# Side-chain swaps in a nanobody against a Micrococcales toxin

The target is a toxin from Micrococcales, possibly a single domain of it.

Target sequence: MSALLFTPAARVNLSEIWDYTEEHWDAGHAETYVLELHAAAERVAQNSSRGRPADEVRAGYRRYGIGRHLLFYLVRDDAVVIVRILHQRMDPTRHL

Starting nanobody (VHH), numbered sequentially: QVQLVESGGALVQPGGSLRLSCAASGFIKNLGSMRWYRQAPGKEREWVATIVKGGRDAAYEDSVKGRFTISRDDARNTVYLQMNSLKPEDTAVYYCAKSDYYGGDDDDDYSWGQGTQVTVSS

Predicted starting complex, target first:
């Protein structure tokens, strides 16, 4: 089982998603959705081939879709590193 | 609707420092997460830094990490970018932005300022 790591940028992405969801719905929706994003990251750590290659965005990156967002990640020897969590409509080449 | 005005851009020598400001006005319930972007001539706009609501956390693009600091003063509805150890490659128009992409179904609802020019040259 690979370790699951979040870069500072990915942790900030989670905080941004929480704050937006809380502002537009409520804290309960924010908690539920952020827990779903984290659970998806854990599933990717259990099987890093679940996502698709994203080499067209940046060499070695993979992506995994959950809800309205994409988890961008790298696979290291003993870890899956979530590098960004971006909305599916964002152009990832501008935000990585 | 929020209006954003950047200021503080100037011509500086390499190794110098600048502090950019982004003042928000209009209807402001809360600013939420705020970001700085920059655009060099002939390049696409690129992300520089993000500060989350209440200043709880911040993140930086790799090339500015350790040199730039984003901060906020919610009482004044203002976001800052302190830029130290400036390099010629930091030359760009700097924009602040409020982006809603991370939290919901809104897809292009960025509020952008007009930008402020930073030029790093000897």
């Amino acid at each position: 089982m690979s370790a699951l790591l979040f870069t500072p940028a990915a942790r900030v992405n989670l905080s941004e998603i929480w704050d937006y969801t809380e502002e537009h719905w409520d804290a309960g929706h924010a908690e539920t959705y952020v827990l779903e994003l984290h659970a998806a990251a854990e599933r990717v750590a259990q099987n890093s081939s679940r996502g698709r290659p994203a080499d067209e965005v940046r060499a070695g990156y993979r992506r995994y879709g959950i809800g309205r967002h994409l988890l961008f990640y790298l696979v290291r020897d003993d870890a899956v590193v979530i590098v960004r969590i971006l909305h599916q409509r964002m152009d990832p080449t501008r935000h990585l | 609707q929020v209006q954003l005005v950047e200021s503080g851009g100037a011509l500086v020598q390499p190794g110098g420092s600048l502090r950019l400001s982004c003042a928000a006005s209009g209807f402001i319930k809360n600013l939420g997460s705020m970001r700085w972007y920059r655009q060099a001539p002939g390049k696409e706009r690129e992300w520089v830094a993000t500060i989350v609501k209440g200043g709880r956390d911040a993140a930086y693009e790799d090339s500015v990490k350790g040199r730039f600091t984003i901060s906020r003063d919610d009482a004044r509805n203002t976001v800052y970018l302190q830029m130290n150890s400036l390099k010629p490659e930091d030359t760009a128009v700097y924009y602040c932005a409020k982006s809603d992409y991370y939290g919901g179904d809104d897809d292009d609802d960025y509020s952008w300022g007009q930008g402020t020019q930073v030029t790093v040259s000897s």

All structures and binding effects described here are computed, and experiments would be needed to confirm them.

## 1. G103L

Binder G103, in CDR3, only grazes target Y20, W25 and H69. With leucine, predicted binding is essentially unchanged, and the starting design remains the parent. L103 brushes target Y20 and R89, while binder Y101 gains packing on target I17, H69 and L86, apparently without net benefit.

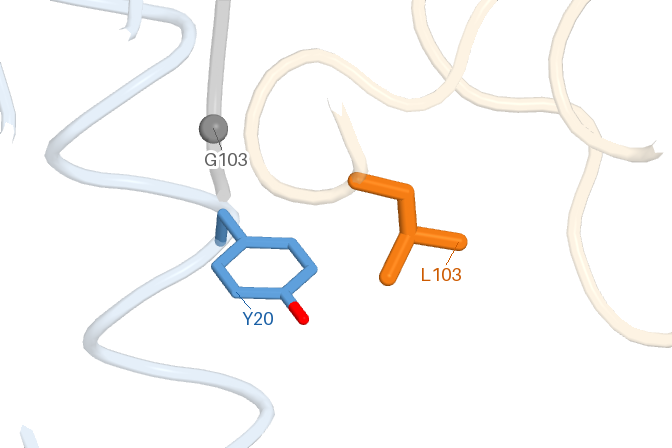
G103L near target Y20, with the old side chain gray, the new one orange and target residues blue. Each close-up shows one of several predicted models, with close polar atoms joined by dashes; the text goes by what most predictions agree on, which may be fewer bonds.

## 2. T50V+A59V

Binder T50 and A59, in CDR2, both rest against target V12. The paired swap is predicted to destabilize the complex and is not kept. No reliable binding pose emerges. Losing the threonine hydroxyl or crowding position 59 could be responsible.

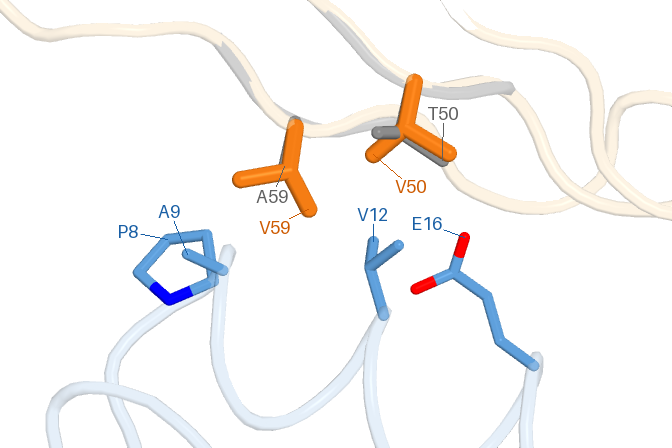
T50V+A59V laid onto the parent's pose, with target P8, A9, V12 and E16.

## 3. A58V

Binder A58, in CDR2, makes marginal contact with target V12. Valine is predicted to be neutral, so the parent stands. V58 only skims target R11 and V12, probably burying little surface. Binder S33 gains a hydrogen bond to target E16, while binder Y101 loses packing on target H87.

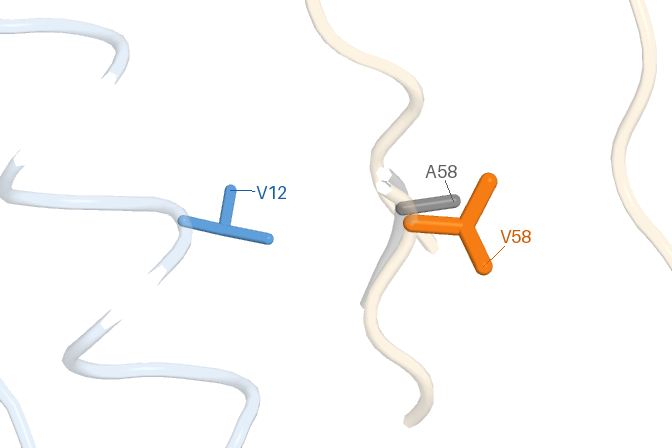
A58V beside target V12.

## 4. K53D+D100G

Binder K53 (CDR2) lies against target D19, and binder D100 (CDR3) grazes target Y20. The combination is expected to reduce affinity sharply and is discarded. The candidate cannot be placed confidently on the target. Repulsion between the new aspartate and target D19 is plausible, although glycine may also loosen CDR3.

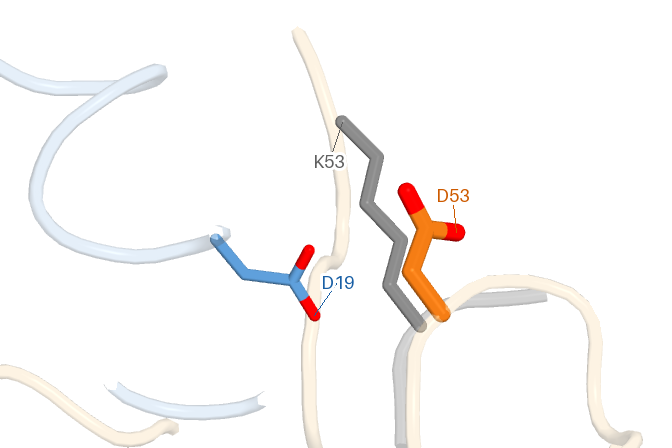
The K53D swap beside target D19.

## 5. Y101V+Y102G

In CDR3, binder Y101 packs against target H87 and M90, and binder Y102 makes a backbone hydrogen bond to target H69. Predicted binding is improved, and this candidate becomes the parent.

V101 contacts target N13, E16, I17 and M90 and takes over the backbone bond to H69. G102 makes only glancing contacts, and binder D100 gains packing on target M90. Removing two bulky rings may let the loop seat valine against nonpolar I17 and M90, but this comparison does not separate the swaps.

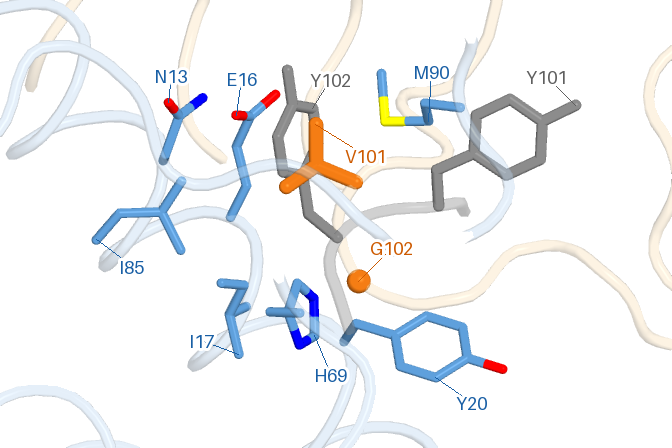
Y101V+Y102G among target N13, E16, I17, Y20, H69, I85 and M90.

## 6. K29N+D106I

Binder K29 (CDR1) has no persistent target contact, and binder D106 (CDR3) lightly touches target Y20 and H24. The pair is predicted to be deleterious and is dropped. N29 remains unengaged, and I106 only brushes target R89. Packing of binder V52 on target S15 and of binder D100 on target M90 disappears, suggesting an indirect cost.

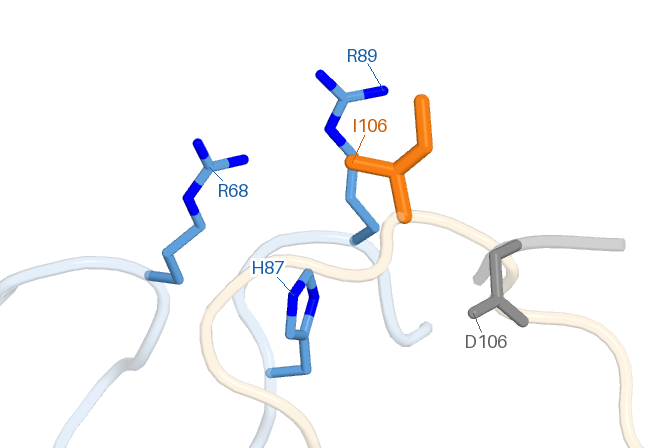
D106I with target R68, H87 and R89, the parent overlaid on the new pose.

## 7. K98A+D100A

In CDR3, binder K98 forms a salt bridge with target E23, and binder D100 rests on target M90. The two alanines are predicted to destabilize the complex severely, and the parent is retained. No dependable pose results. Shortening both side chains presumably removes their contacts, though either loss could dominate.

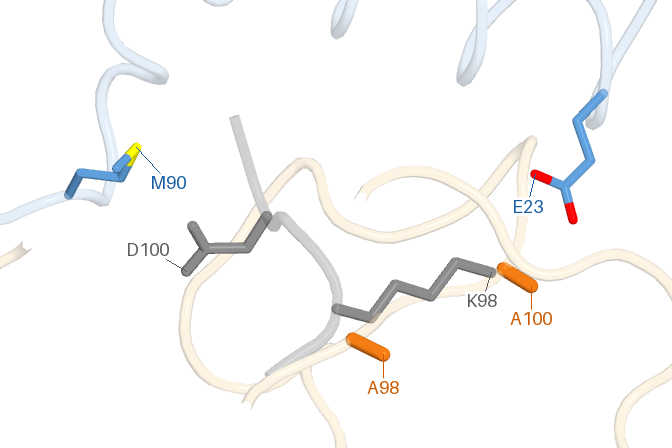
K98A+D100A laid onto the parent's pose, with target E23 and M90.

## 8. A58M

Binder A58, in CDR2, scarcely reaches target V12. With methionine, predicted binding is reduced, so alanine stays. M58 adds no firm contact, while binder S99 loses its hydrogen bond to target E16 and binder D100 its packing on target M90. The longer side chain may shift the binder without gaining any grip.

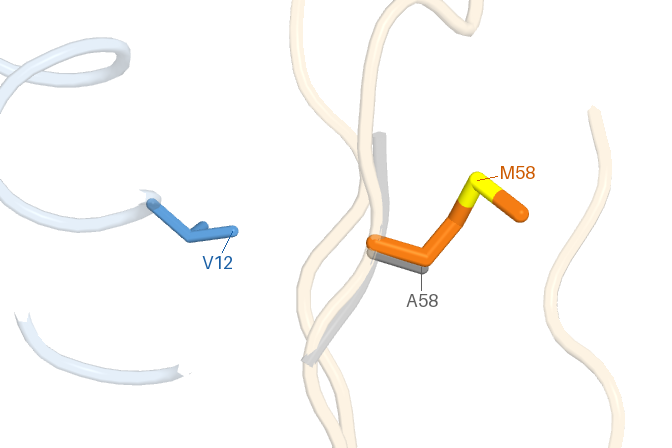
A58M beside target V12.

## 9. D100Y

Binder D100, in CDR3, sits against target M90. Tyrosine is expected to enhance affinity and is carried forward. Y100 keeps the M90 contact and adds both packing and a hydrogen bond with target H95. An aromatic ring probably suits the methionine surface better than a carboxylate does, and it reaches farther.

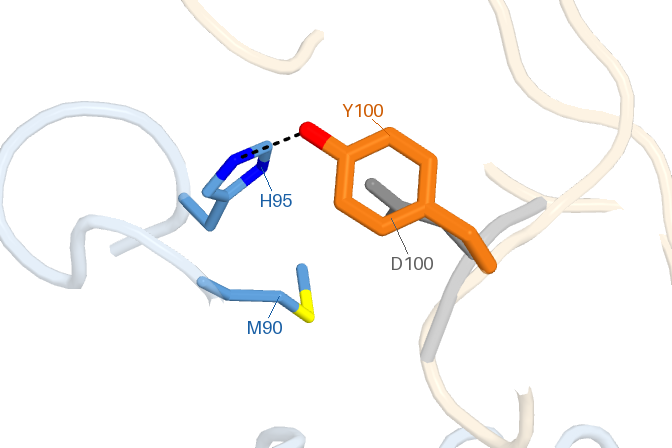
D100Y with target M90 and H95.

## 10. G103P

In the current parent, binder G103 makes a backbone hydrogen bond to target H87. Proline is predicted to be strongly deleterious and is rejected. P103 lacks that bond and lies instead against target T21, W25 and Y33. Binder W47 gains contact with target R84, and binder S99 loses packing on target E16. Since leucine is tolerated in the starting design, proline's rigid backbone and missing amide hydrogen are likelier causes than size.

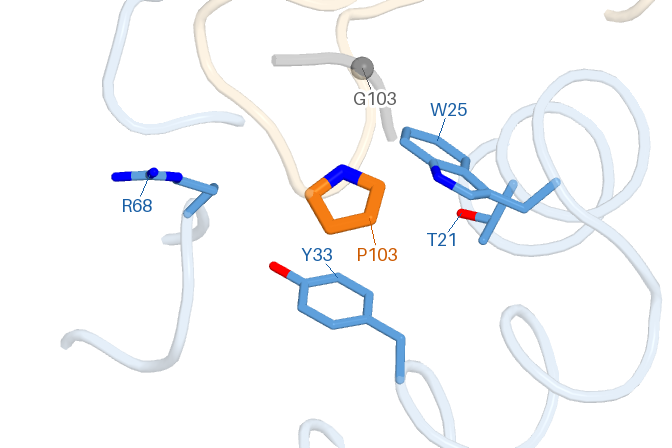
G103P with target T21, W25, Y33 and R68, the parent overlaid on the new pose.

## 11. Y110D

Binder Y110, in CDR3, has no consistent contact with the target. Predicted binding is about the same with aspartate, and the swap is not adopted. D110 is equally unengaged, which fits a position outside the interface.

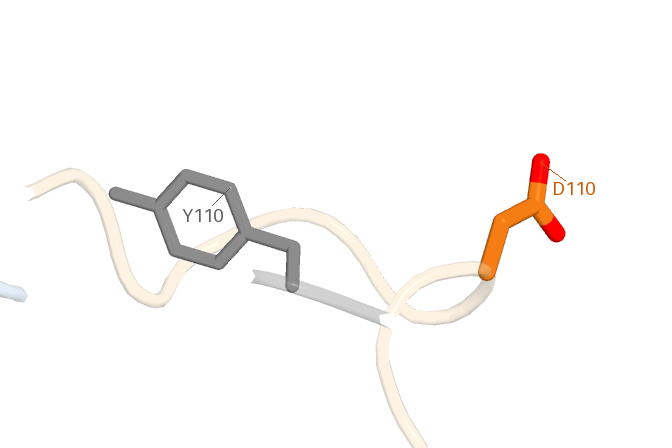
Y110D, with no target residue close enough to be drawn.

## 12. S99F

Binder S99, in CDR3, packs against target E16 and hydrogen-bonds to it. Phenylalanine is expected to reduce affinity greatly, so serine is retained. The modelled candidate has no trustworthy pose. The ring cannot replace the hydroxyl's hydrogen bonding and is probably too large for the site.

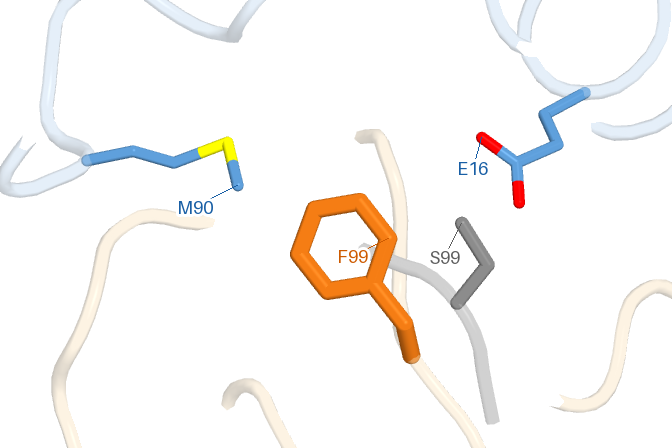
S99F with target E16 and M90.

## 13. V101Y

Binder V101, in CDR3, contacts target E16, I17 and M90, with a backbone bond to H69. Restoring tyrosine is predicted to destabilize the complex markedly, and valine stays.

Y101 keeps those contacts, adds packing on target N13, I85 and L86, and hydrogen-bonds to N13 and the I85 backbone. However, binder R56 loses its salt bridge to target D19, and binder S99 and Y100 lose packing on target E16 and M90, respectively. The ring seems to gain contacts by displacing its neighbours. This single swap supports a contribution from valine in candidate 5.

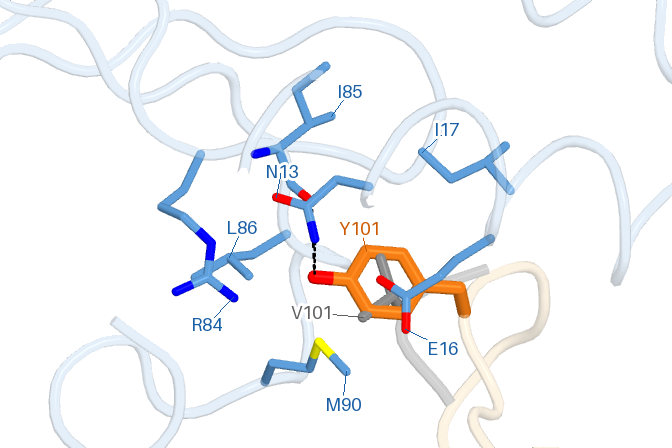
V101Y among target N13, E16, I17, R84, I85, L86 and M90.

## 14. G102R

Binder G102, in CDR3, skims target I17, Y20, H69 and H87. With arginine, predicted binding is greatly reduced, and the parent stands. R102 hydrogen-bonds to target Y20 and lies against Y20 and H87. Binder V101 also reaches Y20, but both it and binder Y100 lose packing on target M90, which likely outweighs the gains.

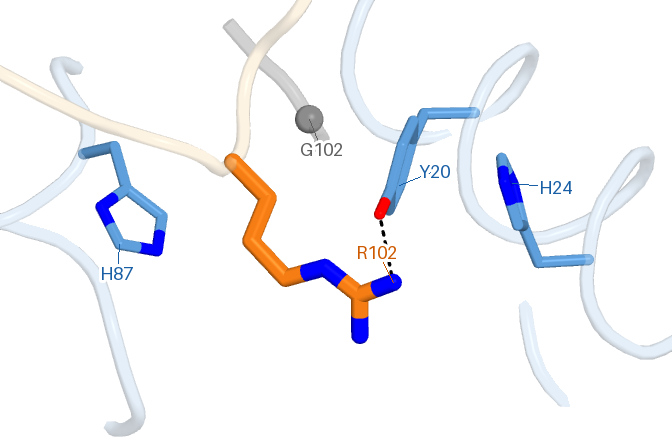
G102R with target Y20, H24 and H87, the parent overlaid on the new pose.

## 15. V52T

Binder V52, in CDR2, rests on target V12 and S15. Threonine is predicted to stabilize the complex, and the candidate becomes the parent.

T52 retains only the S15 packing. Binder R35 gains a hydrogen bond to target H95, and target R89 gains a backbone bond from binder G104 and packing from binder D106. Binder R56 loses its salt bridge to target D19. A polar side chain of valine's shape may better suit the neighbouring serine, though this does not explain the distant changes.

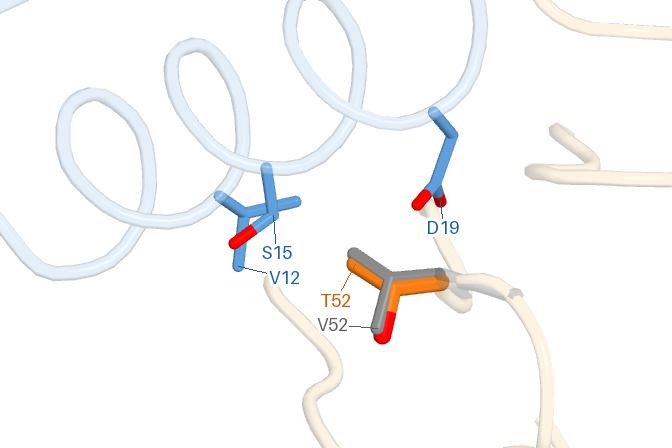
V52T with target V12, S15 and D19.

## 16. Y110D

Binder Y110 still makes no lasting target contact in the parent carrying T52. Here aspartate is predicted to be deleterious and is not kept. D110 stays unengaged, but binder E44 loses its salt bridge to target R94, and binder D106 loses its salt bridge and packing with target R89. The effect appears indirect and, given candidate 11, dependent on the parent.

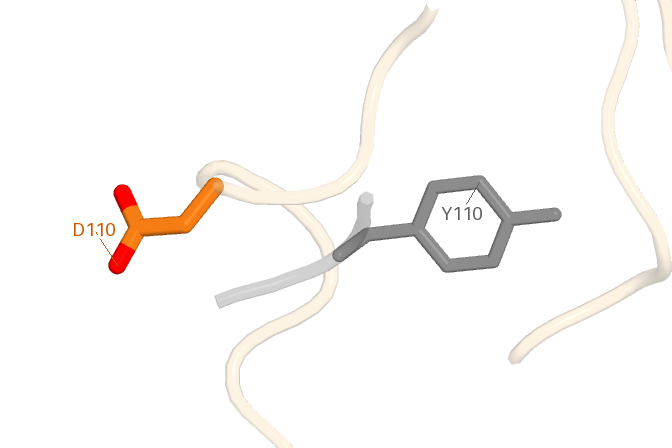
Y110D in the T52 background, with no target residue near enough to show.

## 17. V101H+G104D

In CDR3, binder V101 contacts target E16, I17, M90 and H69, and binder G104 makes a backbone hydrogen bond to target R89. Together the swaps are expected to reduce affinity sharply, and neither is kept. H101 retains only M90, and D104 merely grazes target R68 and R89. Binder D106 loses its hold on target R89, and binder D107 its bond to the target D91 backbone. Either a bulkier, polar residue at 101 or lost flexibility at 104 could unseat the loop.

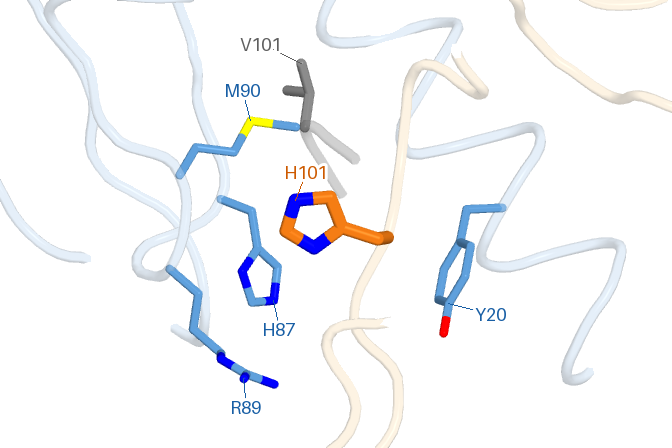
V101H with target Y20, H87, R89 and M90, the parent overlaid on the new pose.

## Final design and predicted preferences

The best design is candidate 15, carrying V52T+D100Y+Y101V+Y102G. Its predicted binding is greatly improved over the start, with moderate confidence in the modelled interface.

Final sequence: QVQLVESGGALVQPGGSLRLSCAASGFIKNLGSMRWYRQAPGKEREWVATITKGGRDAAYEDSVKGRFTISRDDARNTVYLQMNSLKPEDTAVYYCAKSYVGGGDDDDDYSWGQGTQVTVSS

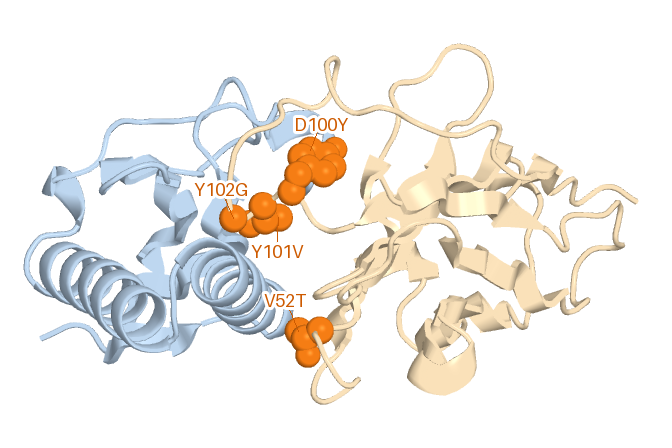
The final complex, with the target pale blue, the binder pale orange and the side chains changed by V52T+D100Y+Y101V+Y102G as orange spheres.

The predictions favor a CDR3 fitted closely to target E16, I17 and M90. On the binder, this means a small hydroxyl side chain at 99, an aromatic ring at 100 and a compact hydrophobe at 101, accompanied by glycine at 102. In CDR2, they favor small residues (T50, T52 and A59) along the target helix bearing V12 and S15.

Polar contacts complete the modelled interface, though most are not tested individually. Binder R35 pairs with target E16, binder K53 meets target D19, and binder Y37 and W47 lie against target H95. The binder's acidic E44 and D106 to D109 engage target R89 or R94.

The predictions disfavor large side chains at binder positions 99 and 101, arginine at 102, proline at 103 and methionine at 58. Paired swaps that remove binder K53 or K98 also fare poorly. Above all, added contacts are not expected to help when they cost the binder its packing on target E16 and M90.